# Side-chain preferences of a minibinder against a Stenotrophomonas immunity protein

The target is an immunity protein 35 domain-containing protein from Stenotrophomonas.

Target sequence: MIQLEEARRRVEAALASDDEPVAITHEHEVVEGWLFGFQSLRYLQSGEISDALAGNGPIFVDRHTGEQHALGTACAPEEALRQHLAQRRPPCDVAAVDC

Starting minibinder sequence: SNYIYEAYIFDLNTKELSDKVGEAESIEELYEKIKGLMSEEAKEEFEKYAGFLFDLLVFGLPQSIDDDENKVAFFIFAVRKNQ

Structure prediction before any mutation:
Amino acid sequence: MIQLEEARRRVEAALASDDEPVAITHEHEVVEGWLFGFQSLRYLQSGEISDALAGNGPIFVDRHTGEQHALGTACAPEEALRQHLAQRRPPCDVAAVDC
Amino acid sequence: SNYIYEAYIFDLNTKELSDKVGEAESIEELYEKIKGLMSEEAKEEFEKYAGFLFDLLVFGLPQSIDDDENKVAFFIFAVRKNQ
């Protein structure tokens, strides 16, 4: 099980880009882990709306696995998480070959 | 509300972003100010978002609503008032 500081570091690493640097701007803890919002570093520094990211969705980090999942924007962040968890396949059965 | 909601128009042909075309203290009020600029399809899309748009915007996730008929996209932001 990971902590918030490690979850944040993993998301920052995954979002790292020389061309479009971003920063985490919002963090929300849930039972299963954390939801993160992020924004263009250029926009955060310049205030120029043309530098902003728009249409990006939240990132979920599972506190138990450390896996990251980009959620959509078709609903509120917590609802997107609920839908993600509901669609998650059950653990692979030991009788199944390729799980 | 701790937020001002702002709308901008991105022209899909010229790739230019407009000056602010609307601002309001609620999503409903913002919609009333900008809906005259929107196609029927864009209005329907905005209305689908209306129930959860606040949650996305205040989580730092600006949204884009395409208006294919008018060849624009509406960019929606939330900005904290006491900045």

All structures and binding outcomes described here are computed predictions, and none has been measured experimentally.

## Binder helix 3 and its flanking loops

The first mutant, F52L, alters a binder loop residue whose ring rests against target A74, C75 and A76. Relative to the starting design, the swap is predicted to be severely damaging. No reliable bound arrangement emerges, which suggests that this stretch of small target residues needs a broader surface than leucine offers.

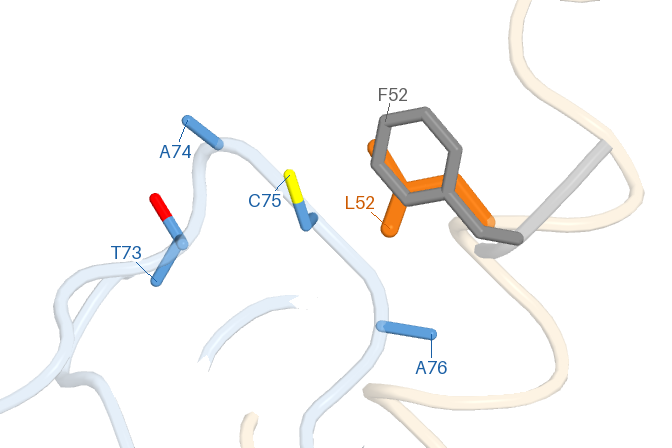
F52L is shown beside target T73, A74, C75 and A76, with the old side chain gray, the new one orange and the target residues blue. The close-ups each come from a single predicted structure, whose polar contacts are dashed; the text goes by what most predictions agree on, which may be fewer bonds.

D55F/L56F changes neighbours in binder helix 3, where D55 contacts target A76 and L56 contacts target T73 and P77. This pair is also predicted to be strongly damaging, and the binder can no longer be placed with confidence. Two added rings may crowd the target surface, although their effects cannot be separated here.

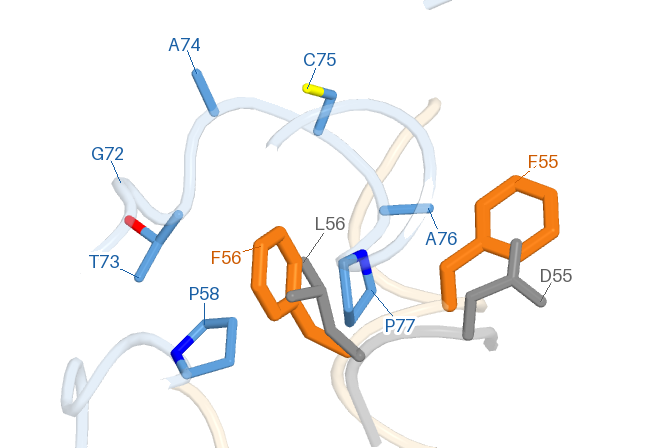
D55F/L56F is shown with target P58 and the stretch from G72 to P77.

In A50L/L61N, binder A50 lies in helix 2 without lasting target contact, while the loop residue L61 lies against target N56, G57 and P58. The mutant is predicted to be highly damaging and yields no dependable complex. A polar amide is plausibly a poor substitute for leucine on this patch, but A50L may contribute.

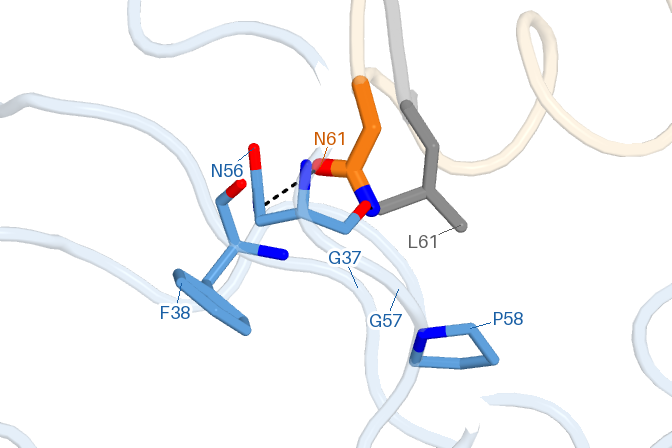
L61N is shown with target G37, F38, N56, G57 and P58.

F52D returns to the binder ring that covers target A74, C75 and A76. The predicted effect is severely damaging, with the binding geometry left unresolved. Since both a hydrophobic and a charged replacement fare badly, the size and flat shape of phenylalanine probably matter. The starting design remains the current lead.

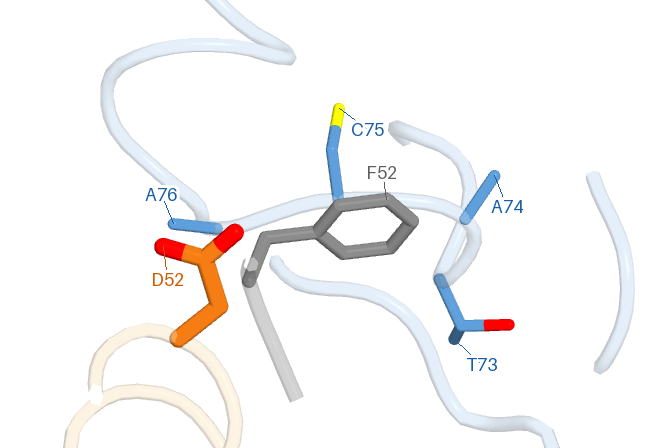
F52D is shown beside target T73, A74, C75 and A76.

## Helix 3 and the target surface from H26 to P77

D55E/V58S alters two residues of binder helix 3: D55 touches target A76, and V58 forms a backbone hydrogen bond to target H26. The pair is predicted to be advantageous and becomes the current lead. E55 keeps the contact with A76, whereas S58 only grazes H26. A longer acid or a smaller, polar side chain may suit these sites, but the contacts do not explain the gain, and neither swap can be credited alone.

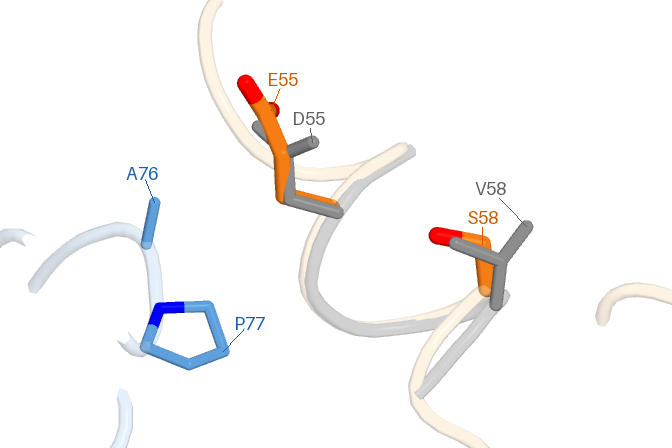
D55E/V58S is shown with target A76 and P77.

F59Y adds a hydroxyl to a helix 3 ring that contacts target H26, E27, H28, L35, F36, G37, P58 and P77, and whose backbone hydrogen-bonds to H26. The swap is predicted to be strongly advantageous and is carried forward with D55E/V58S. Y59 retains the backbone bond and a narrower set of contacts, with target H28, L35 and P77. Meanwhile, binder L61 gains target G37 and F38, and binder Q63 exchanges its contact with target T73 for a hydrogen bond to the backbone of target N56. The hydroxyl has no evident bonding partner, so the benefit may come from a shift of the ring that seats the following residues better.

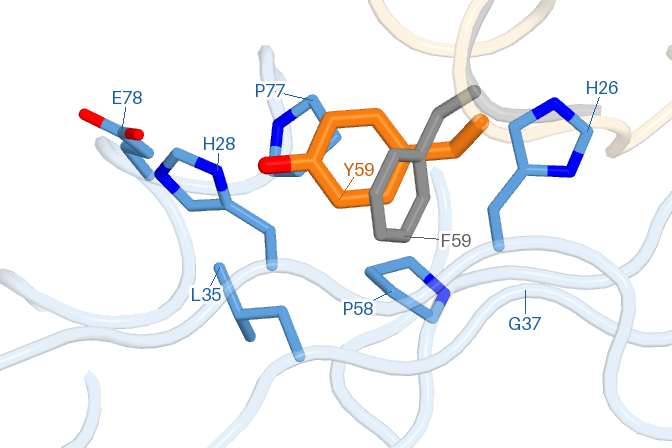
F59Y is shown among target H26, H28, L35, G37, P58, P77 and E78.

L56F, now on its own, enlarges the binder residue that meets target T73 and P77. It is predicted to be damaging, and the current lead stands. The ring additionally reaches target G57, P58, C75 and A76, but binder E55 moves from target A76 to P77 and binder L61 loses target N56. The extra bulk seems to displace its neighbours, so more contact need not mean a better fit.

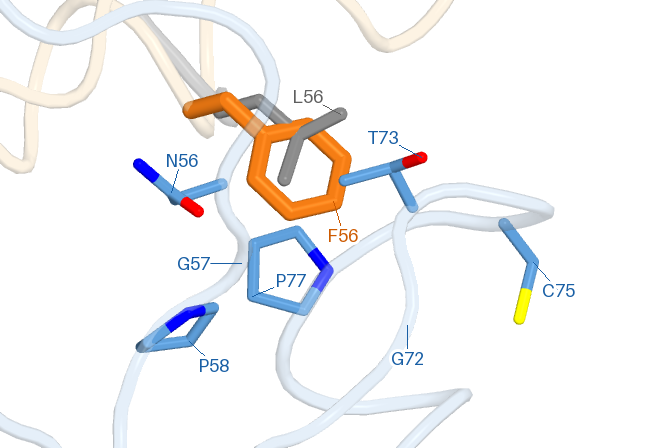
L56F is shown with target N56, G57, P58, G72, T73, C75 and P77.

L56F/G60Y combines that swap with one at a binder loop glycine that lightly brushes target T25, H26 and F38. The combination is predicted to be severely damaging and has no well-defined docking. Because it fares worse than L56F alone, G60Y probably adds harm, perhaps through lack of room or because the loop needs the backbone freedom of glycine.

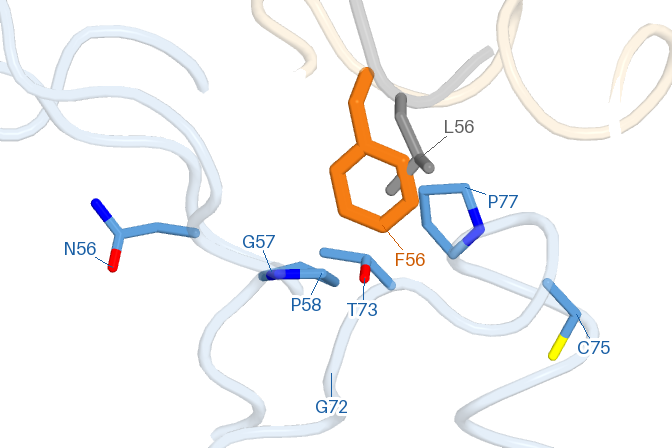
L56F is shown with the mutant laid onto the earlier design's pose, near target N56, G57, P58, T73 and P77.

## The binder strands and residues 55 to 61

L17F changes a residue of binder strand 2 that lies against I49 and S50 in a target helix. The swap is predicted to be tolerated, with essentially no change, and is not adopted here. F17 keeps the same partners, while binder F77 gains target Y43 and binder E55 loses target A76. The site appears to accept either hydrophobic side chain.

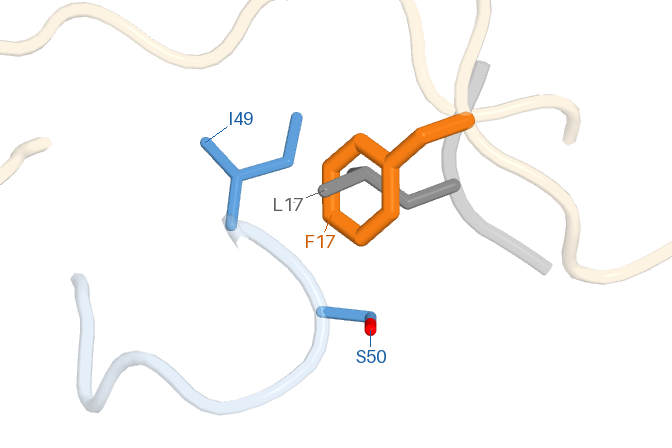
L17F is shown against target I49 and S50.

In E55R/F75Y, binder E55 touches target A76, and F75, in binder strand 5, touches target A54. This mutant is predicted to be tolerated, ranking level with the current lead without replacing it. Both contacts persist, R55 forms a salt bridge with target E78, and binder Y59 now touches and hydrogen-bonds to E78. The new polar interactions may only repay the cost of shedding water, or the two swaps may offset each other.

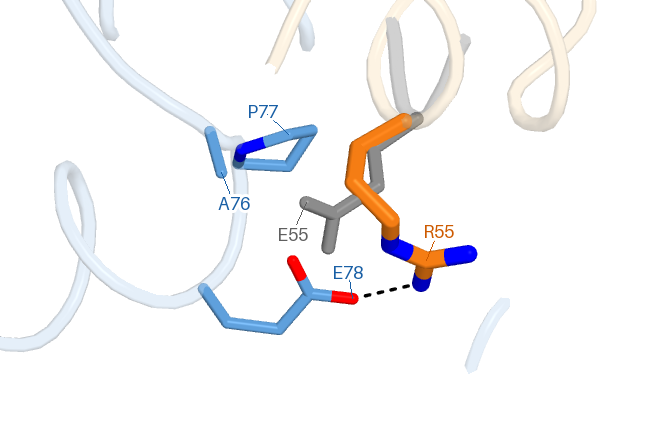
E55R is shown with target A76, P77 and E78.

Y59F/L61F removes the hydroxyl from binder Y59, which contacts target H28, L35 and P77, and enlarges binder L61, which sits against target G37, F38, N56, G57 and P58. The result is predicted to be highly damaging, and the binder's position becomes uncertain. Reversing the favourable F59Y swap could account for much of the loss, so any crowding by F61 remains conjecture.

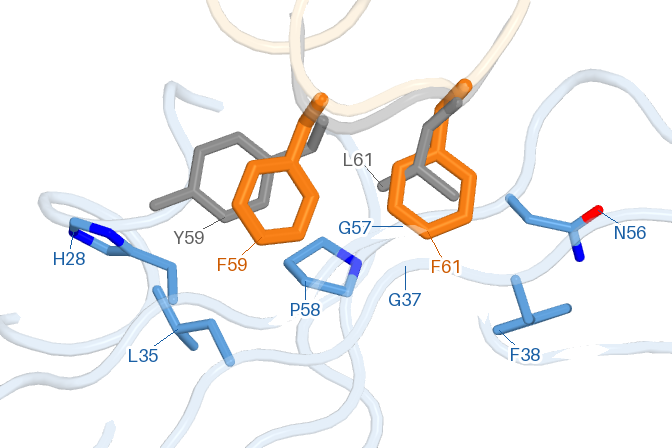
Y59F/L61F is shown with target H28, L35, G37, F38, N56, G57 and P58.

F75M/F77Y alters binder strand 5, where F75 covers target A54 and F77 covers target I49 and A52. The pair is predicted to be damaging and is set aside. M75 makes only slight contact with A54, while Y77 keeps both partners. Poorer coverage of A54 is a likely cause, given that a ring is retained in the tolerated mutant containing F75Y, but a hydroxyl near nonpolar I49 and A52 could also be costly.

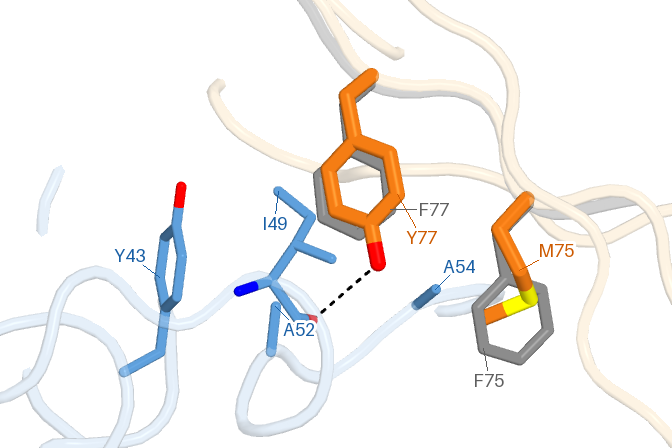
F75M/F77Y is shown with target Y43, I49, A52 and A54.

## Strand 4, helix 3 and the interface rim

Q63R replaces the glutamine in binder strand 4 that hydrogen-bonds to the backbone of target N56. This single swap is predicted to be severely damaging, leaving no trustworthy model of the complex. Arginine is longer and charged, and probably cannot fit where the neutral amide meets the target backbone.

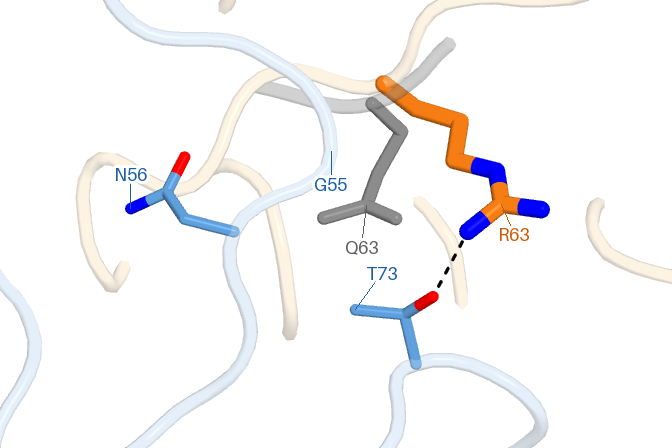
Q63R is shown beside target G55, N56 and T73.

E55I/Y59F changes binder E55, next to target A76, and binder Y59, against target H28, L35 and P77. The predicted outcome is strongly damaging, and no clear binding mode is found. Loss of the tyrosine is again a reasonable explanation, although the branched isoleucine may also be unfavourable in helix 3.

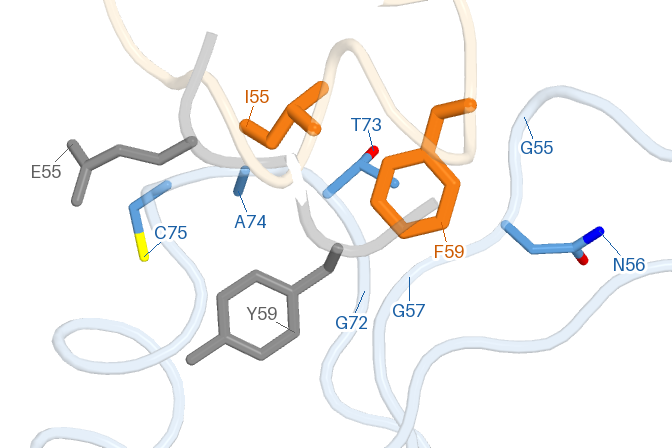
E55I/Y59F is shown with the mutant laid onto the earlier design's pose, alongside target G55 to G57 and G72 to C75.

Y59T/L61S places small hydroxyl-bearing residues at the same binder tyrosine and at the leucine that contacts target G37, F38 and N56 to P58. It is predicted to be severely damaging, and the binder cannot be reliably positioned. Both side chains are probably too short and polar to cover this largely nonpolar surface, though their shares of the loss are unknown.

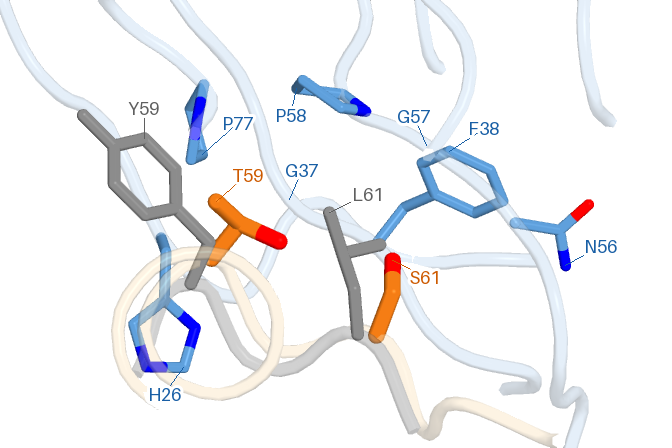
Y59T/L61S is shown with the mutant laid onto the earlier design's pose, near target H26, G37, F38, N56 to P58 and P77.

L17F/Y49K changes binder L17, against target I49 and S50, together with binder Y49, a helix 2 residue that only skims target T73. The pair is predicted to be advantageous and becomes the current lead. F17 and K49 keep the contacts of their predecessors. Elsewhere, binder Y59 moves its backbone hydrogen bond from target H26 to T25, leaves target H28 and settles against target H26 and F36, while binder E55 loses target A76. Since L17F alone is neutral, the gain seems to require Y49K, either by itself or together with F17. The local contacts do not reveal why.

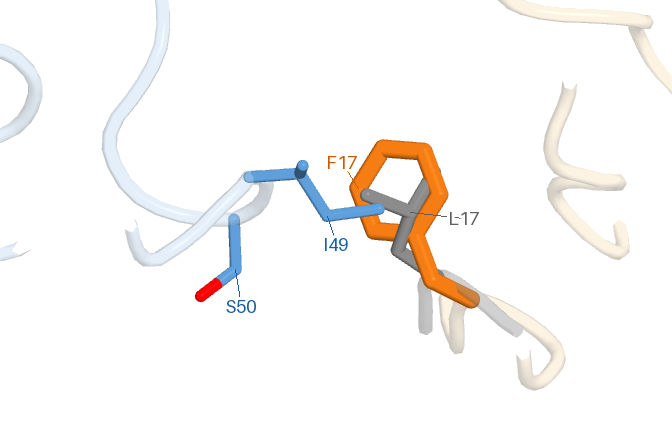
L17F is shown with target I49 and S50.

## The interface as a whole

The best design in the series carries L17F/Y49K/D55E/V58S/F59Y. Together these swaps are predicted to be strongly advantageous over the start, and the interface is modelled with confidence.

Final sequence: SNYIYEAYIFDLNTKEFSDKVGEAESIEELYEKIKGLMSEEAKEEFEKKAGFLFELLSYGLPQSIDDDENKVAFFIFAVRKNQ

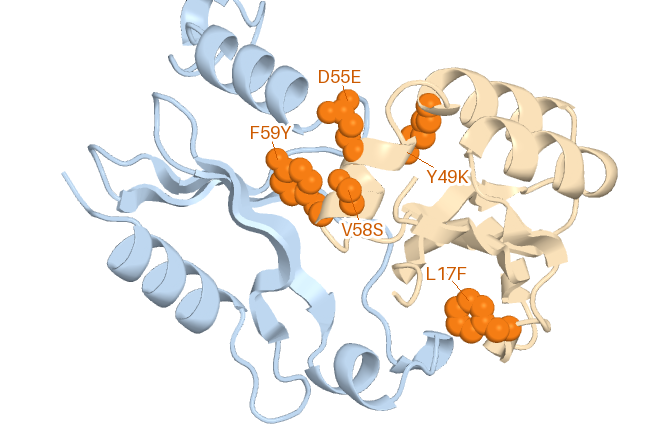
The whole final complex is shown with the target pale blue, the binder pale orange and the side chains that differ from the start as orange spheres.

The predictions favour an interface carried by binder positions 52 to 63. Tyrosine is preferred at 59, against target H26, L35 to G37, P58 and P77, as are phenylalanine at 52, over target A74 to A76, and leucine at 56, beside target T73 and P77. Glutamine at 63 supplies a neutral hydrogen bond to the backbone of target N56. Binder G60 and L61 also appear worth keeping, although the evidence comes only from paired swaps, and the unvaried P62 forms a backbone hydrogen bond with target G55.

On the binder strands, the predictions favour hydrophobic, mostly aromatic cover for target I49, S50, A52 and A54, supplied by positions 17, 75 and 77 and the unvaried Y8. Polar residues suit binder positions 49, 55 and 58, and 55 appears to accept either charge. The changes to avoid, on these predictions, are removing the ring at 52, giving up tyrosine at 59, adding bulk at 56 or 60, and placing arginine at 63.